Student: The target is a B box-type domain-containing protein from candidate phyla bacteria, possibly a single domain of it.

Target sequence: MKTQTNSMKYEGQCRFCKEDFTKRQIANHLDVCQKRERKENIRNLRLRIADPYMKNFWLIAEANKQAVFRDLDNLIRDVWVECCGHLSLFGGYGSETGKARIIWDTMNPGDNLNYIYDFGSSTELIVEVLGYSTHQLSGKKKIEIVARNYLPISNCAKCSKQATRICAACGEDAFTLACDECALKYHNEENKKEEHYLLPLANSPRAGVCGYEPTGSLDKLF

Starting minibinder sequence: VRDPLWPVLLGMFRRGLASPPDSPDAADVREMVRELRRLAARGNPQIAEFLELLREEADRQLAQ

Predicted starting complex, target first:
Amino acid sequence: MKTQTNSMKYEGQCRFCKEDFTKRQIANHLDVCQKRERKENIRNLRLRIADPYMKNFWLIAEANKQAVFRDLDNLIRDVWVECCGHLSLFGGYGSETGKARIIWDTMNPGDNLNYIYDFGSSTELIVEVLGYSTHQLSGKKKIEIVARNYLPISNCAKCSKQATRICAACGEDAFTLACDECALKYHNEENKKEEHYLLPLANSPRAGVCGYEPTGSLDKLF
Amino acid sequence: VRDPLWPVLLGMFRRGLASPPDSPDAADVREMVRELRRLAARGNPQIAEFLELLREEADRQLAQ
């Protein structure tokens, strides 16, 4: 996977043409991508799923008129958040959106909706409706990812090589990035003052949290 | 069970139980129960405990 090298623009990739686009540019590109097939009678919602704090994490999804919020939750779990079967919620306390509700009937362009996975060690996301799409979804899918961010800049804290691991339990640092060599030297044995808990680095805002490991399902599409 | 989402889920559950069976709130409860059963089948004991608490809540509402 390509890594963001100049993070000014939060770069990512169209699933279909494989070309680079910024977070701001990607929706306009998806409207006109030459590798995508339009159908006259298709109208889907285009959604952004993003971390509101770590803004370099974003996904674009497209959902048909039959998609319910359970389908969106399953997608988010599959690509970004599922660690050990925690509960999740759309909306806020007192204003929850049930997972049996049809997304098309519930949200319009410009609307956004909070999402939280795991209240103990939470991952918080915002789902925003960007507009509509006339492109057909793959196979029988009700919702699918069509664009994503490249891996954010993720250099090893010790040597500045590309990190492959994140240590979730290093002293005062909540999350320390390590390449394979530095993970072996500094994070798997023995600073007797500190515990170490190495996890694989993932292109996800949940990396380093609650034993999260990526499924690789999204990587197969890109 | 001390999950912070429990009061939220219980509130949704109560609304759905008080709603007509073909209402959106009732459909949300059916989806919630399906989700909880799937998560419990993965072996999460907190989720199995949630399901038991929901059964107790349904029993309390029937007794009213």

Tutor: All the structures and outcomes here are computed predictions, not laboratory measurements.

Student: What does Met32Glu do in the binder's second helix?

Tutor: Met32 has no steady contact with the target, yet the substitution is predicted to be severely damaging. The design has no reliable bound arrangement. Lost contacts cannot explain this; perhaps methionine supports the binder's own packing, which a charged side chain would disturb.

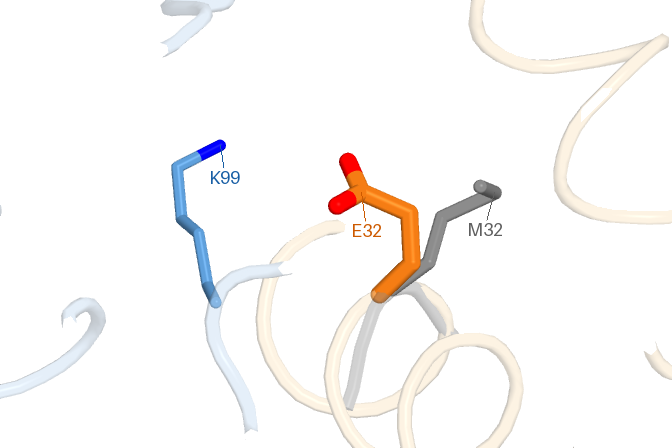
Met32Glu near target Lys99, with the old side chain gray, the new one orange and target residues blue. Dashes in these pictures mark polar contacts in a single prediction; some don't hold up in repeat predictions, and the text doesn't count them.

Student: What about Asp28Asn, in the same helix?

Tutor: Asp28 lies against target Gly98 and Arg101, forms a salt bridge with that arginine and hydrogen-bonds to the backbone of Ala100. With asparagine, predicted binding is much weaker, and the binder's placement becomes uncertain. The two side chains are almost the same size, so the negative charge probably matters.

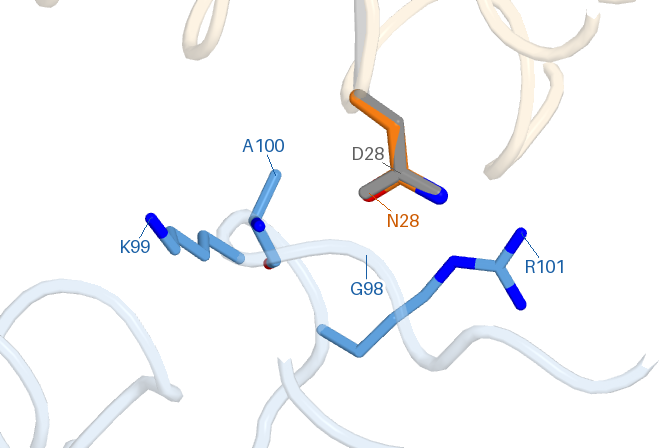
Asp28Asn overlaid on the parent's pose, with target Gly98, Lys99, Ala100 and Arg101.

Student: And Asp25Met, a turn earlier?

Tutor: Asp25 also forms a salt bridge with target Arg101. The modelled interface deteriorates sharply, leaving no dependable pose. Methionine cannot pair with a positive charge, which suggests that Arg101 is best met by both aspartates together.

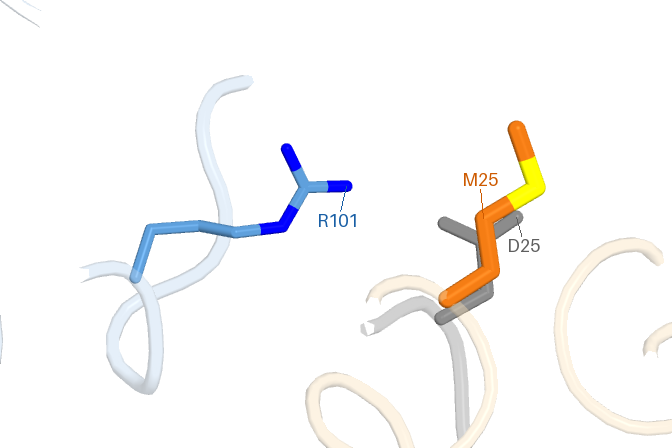
Asp25Met beside target Arg101.

Student: How does Glu31Trp fare?

Tutor: Binder Glu31 touches target Arg70 and Lys99, with a salt bridge to the arginine. Tryptophan is computed to be highly unfavorable, and its contacts cannot be assigned with confidence. An aromatic ring can stack against a cationic side chain, but here that apparently fails to replace the ion pair.

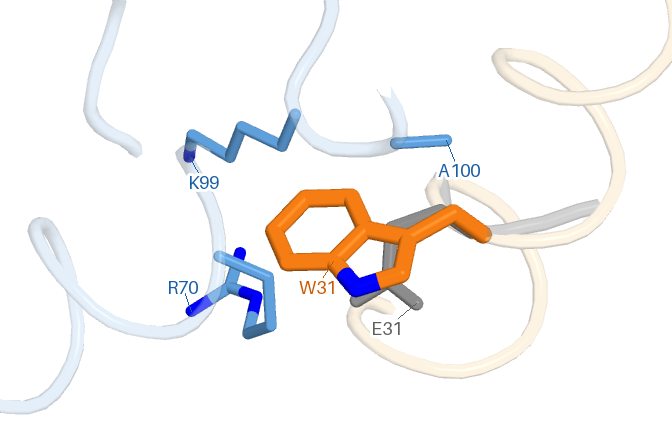
Glu31Trp overlaid on the parent's pose, with target Arg70, Lys99 and Ala100.

Student: What happens with Arg42Trp, at the far end of that helix?

Tutor: Arg42 rests against target Glu82, without a salt bridge. This substitution is predicted to be advantageous, and the design becomes the parent. Trp42 keeps the Glu82 contact and adds Cys84 and Gly85, so its broad ring probably covers this loop better.

Contacts shift elsewhere too. Binder Trp6 and Leu9 gain target Phe119 while Pro4 loses it, and Leu5 trades target Leu87 for Ile116. That rearrangement may contribute.

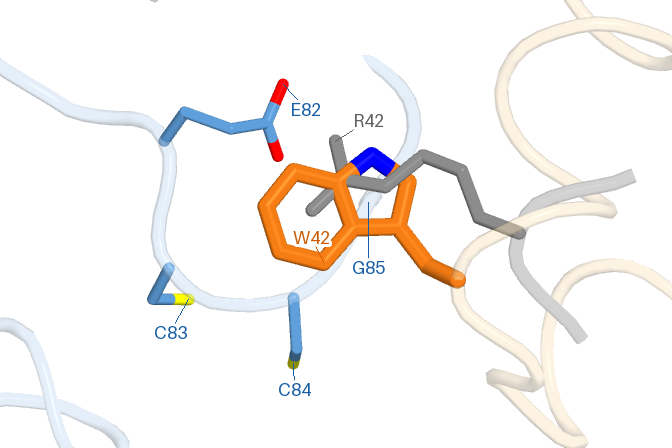
Arg42Trp with target Glu82, Cys83, Cys84 and Gly85.

Student: With Trp42 in place, what does Ile47Phe do?

Tutor: Ile47, in the binder's third helix, sits against target Leu87. Phenylalanine is predicted to destabilize the complex greatly, and no convincing pose emerges. Both residues are hydrophobic, so shape is the likely issue: a rigid ring may not fit where the smaller, branched isoleucine does.

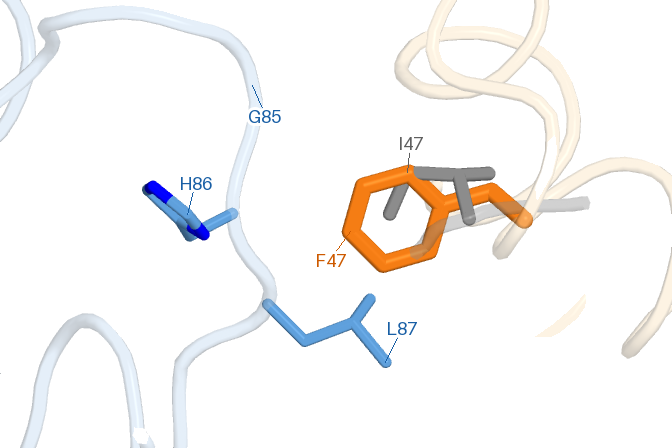
Ile47Phe with target Gly85, His86 and Leu87.

Student: What about Glu35Lys, back in the second helix?

Tutor: Glu35 forms salt bridges with target Arg70, Arg77 and Lys99, though it also lies near the like-charged Asp73. Predicted binding is far weaker with lysine, and the bound geometry is unresolved. Any attraction to Asp73 is presumably outweighed by placing a positive charge among basic residues.

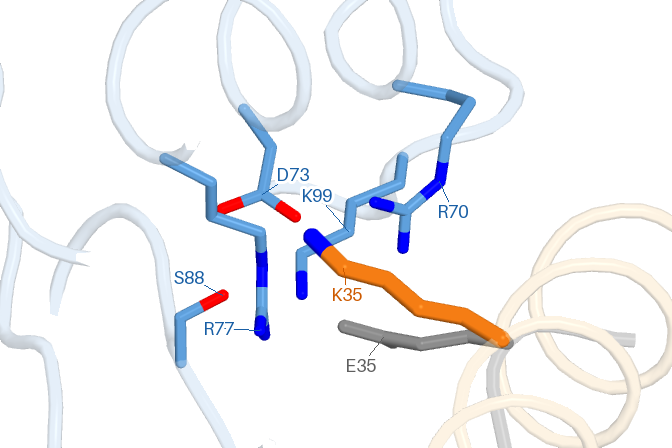
Glu35Lys overlaid on the parent's pose, with target Arg70, Asp73, Arg77, Ser88 and Lys99.

Student: And Leu5Glu, in the binder's first helix?

Tutor: In the parent, Leu5 contacts target Leu89 and Ile116. The modelled interface improves, so Glu5 is carried forward alongside Trp42. It retains both contacts and adds Phe119, while binder Trp42 now also reaches target Cys83.

A charged residue is an unexpected match for these nonpolar neighbors, and no new salt bridge accounts for it. Possibly its methylene groups do the packing while the carboxylate stays in water.

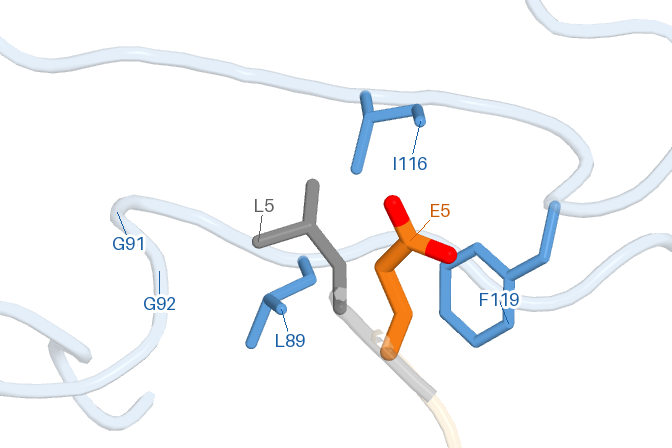
Leu5Glu with target Leu89, Gly91, Gly92, Ile116 and Phe119.

Student: What does Met32Glu do in this new parent?

Tutor: Met32 still lacks a persistent target contact. The substitution is again computed to be very unfavorable, with no trustworthy placement of the binder. Seeing this in both backgrounds supports an indirect role. Besides disturbing packing, glutamate might crowd more negative charge next to binder Asp28, Glu31 and Glu35.

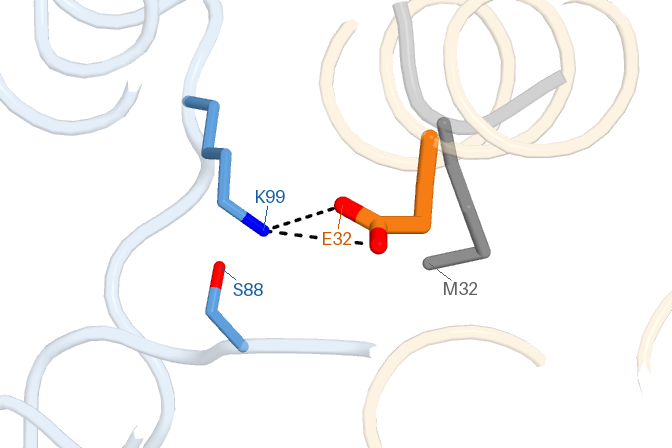
Met32Glu with target Ser88 and Lys99.

Student: How about Pro24Leu?

Tutor: Pro24, at the start of the binder's second helix, leans on target Arg101. Leucine is predicted to be heavily damaging, and the pose becomes uncertain. Proline restricts the backbone and suits a helix's opening turn, so it may help position binder Asp25 and Asp28 toward the arginine.

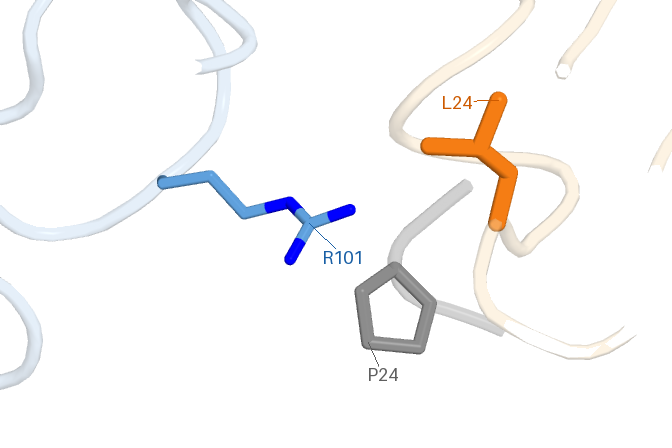
Pro24Leu overlaid on the parent's pose, with target Arg101.

Student: What comes of Glu31Tyr?

Tutor: The parent's Glu31 still pairs with target Arg70 and touches Lys99. With tyrosine, the modelled interface deteriorates greatly, and no reliable contacts can be described. Like tryptophan, it removes the charge and adds bulk. Losing the salt bridge is a plausible cause, but these two designs cannot separate charge from size.

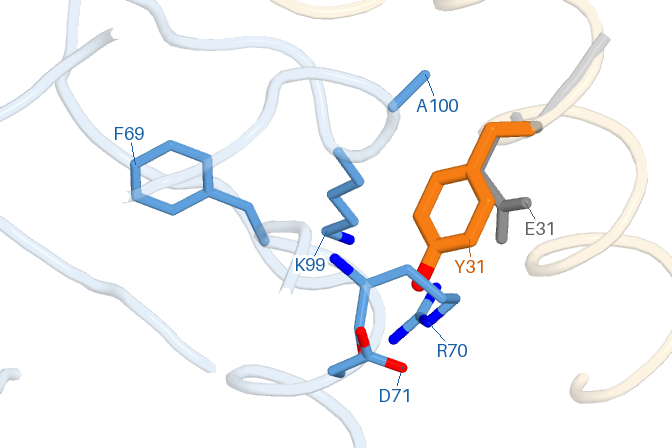
Glu31Tyr overlaid on the parent's pose, with target Phe69, Arg70, Asp71, Lys99 and Ala100.

Student: And Val8Phe, in the first helix?

Tutor: Val8 nestles against target Leu89, Gly92, Tyr93 and Glu96. The substitution is predicted to destabilize the complex severely, leaving the binder without a well-defined position. Valine already approaches a glycine-containing loop closely, so there may be too little room for a ring.

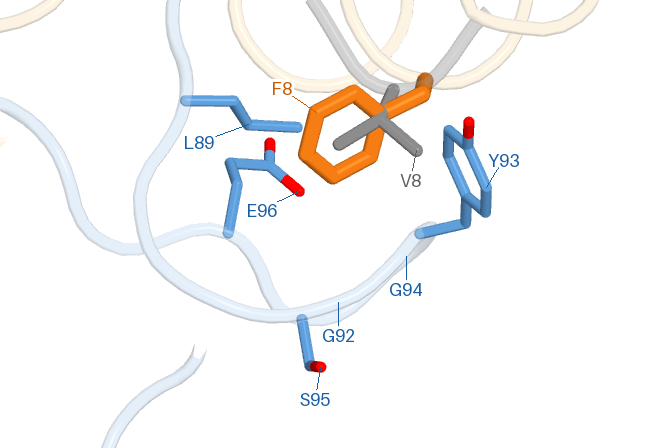
Val8Phe with target Leu89, Gly92, Tyr93, Gly94, Ser95 and Glu96.

Student: What does Arg34Ala change?

Tutor: Arg34 is in the binder's second helix and makes no lasting contact with the target. Predicted binding is stronger, and the design becomes the parent, keeping Glu5 and Trp42. Ala34 makes no steady contact either, so the effect seems indirect. Alanine favors helices, and removing a positive charge may suit a helix that faces a basic patch.

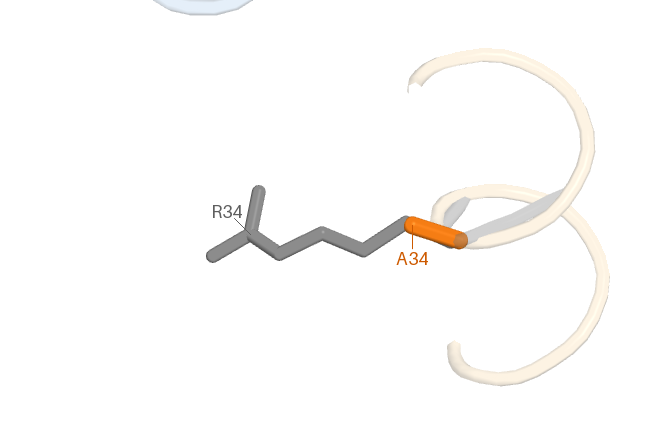
Arg34Ala, with no target residue near enough to be drawn.

Student: What about Arg15Lys?

Tutor: Arg15, in the binder's first helix, forms a salt bridge with target Glu96. Lysine is predicted to be tolerated, with essentially no change, and the parent keeps arginine. Lys15 has no consistent target contact, so this bridge appears to contribute little, although the retained positive charge might still help from a distance.

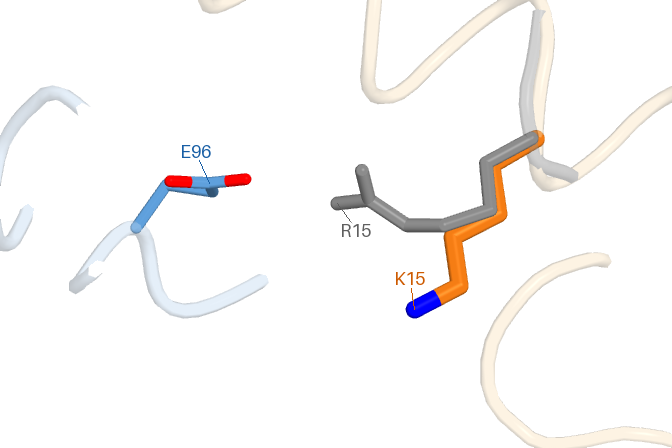
Arg15Lys beside target Glu96.

Student: How does Asp25Ser fare?

Tutor: Asp25 still makes its salt bridge to target Arg101. Serine is computed to be strongly unfavorable, and the design yields no credible pose. A small polar residue and the longer, nonpolar methionine give the same result, pointing to the missing carboxylate as the common cause.

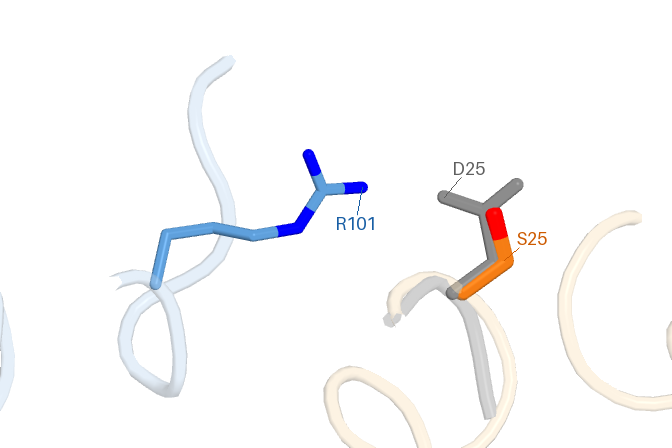
Asp25Ser beside target Arg101.

Student: And Val8Glu?

Tutor: Val8 contacts target Leu89, Gly92, Tyr93 and Glu96, as before. With glutamate, predicted binding is much weaker, so valine stays. Glu8 still touches Leu89, Tyr93 and Glu96, but not Gly92. Binder Glu5 loses target Leu89 and Ile116, and binder Asp3 loses Phe119, while binder Leu39 gains Leu87.

The start of the first helix seems to be displaced, perhaps by a longer side chain carrying the same charge as Glu96. Together with phenylalanine, this suggests a site suited to something compact and nonpolar.

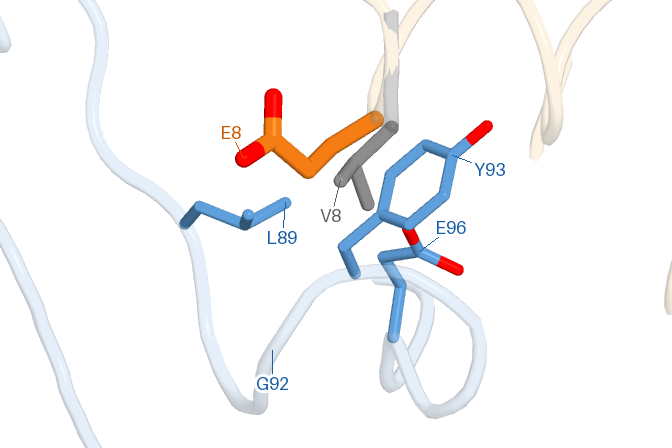
Val8Glu with target Leu89, Gly92, Tyr93 and Glu96.

Student: Which design is best overall?

Tutor: It is Leu5Glu/Arg34Ala/Arg42Trp, whose predicted binding is much stronger than the starting design's, with a confidently modelled interface.

Its sequence: VRDPEWPVLLGMFRRGLASPPDSPDAADVREMVAELRRLAAWGNPQIAEFLELLREEADRQLAQ

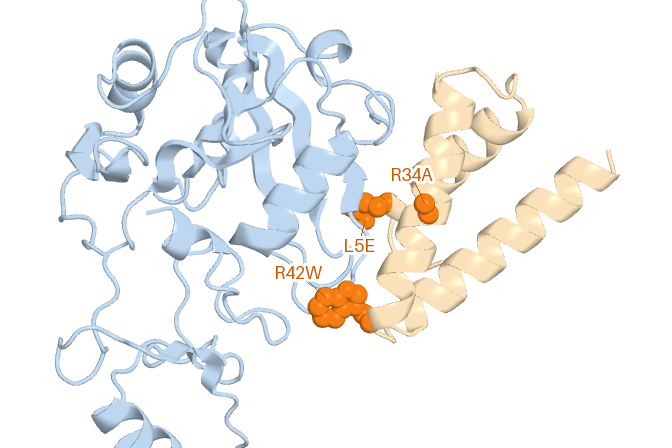
The whole final complex, with the target pale blue, the binder pale orange and the side chains that differ from the start as orange spheres.

Student: What does this target want from a binder?

Tutor: The predictions favor acidic side chains along the second helix: Asp25 and Asp28 facing target Arg101, Glu31 facing Arg70, and Glu35 among Arg70, Arg77 and Lys99. They also favor keeping Pro24 and Met32 and placing alanine at 34, probably in supporting roles.

Elsewhere, shape appears to matter. Binder Trp42 covers the target loop from Glu82 to Gly85, while compact Val8 suits the surface around Leu89 and Tyr93, and Ile47 suits Leu87. Glutamate is preferred to leucine at binder position 5, beside target Leu89, Ile116 and Phe119, and position 15 accepts arginine or lysine. Binder Trp6, Leu9 and Phe50 also meet target Leu87, and Asn44 hydrogen-bonds to His86, but their importance is untested.

The changes to avoid, according to the predictions, are neutralizing binder positions 25, 28 or 31, reversing the charge at 35, putting phenylalanine at 8 or 47, introducing glutamate at 8 or 32, and exchanging Pro24 for leucine.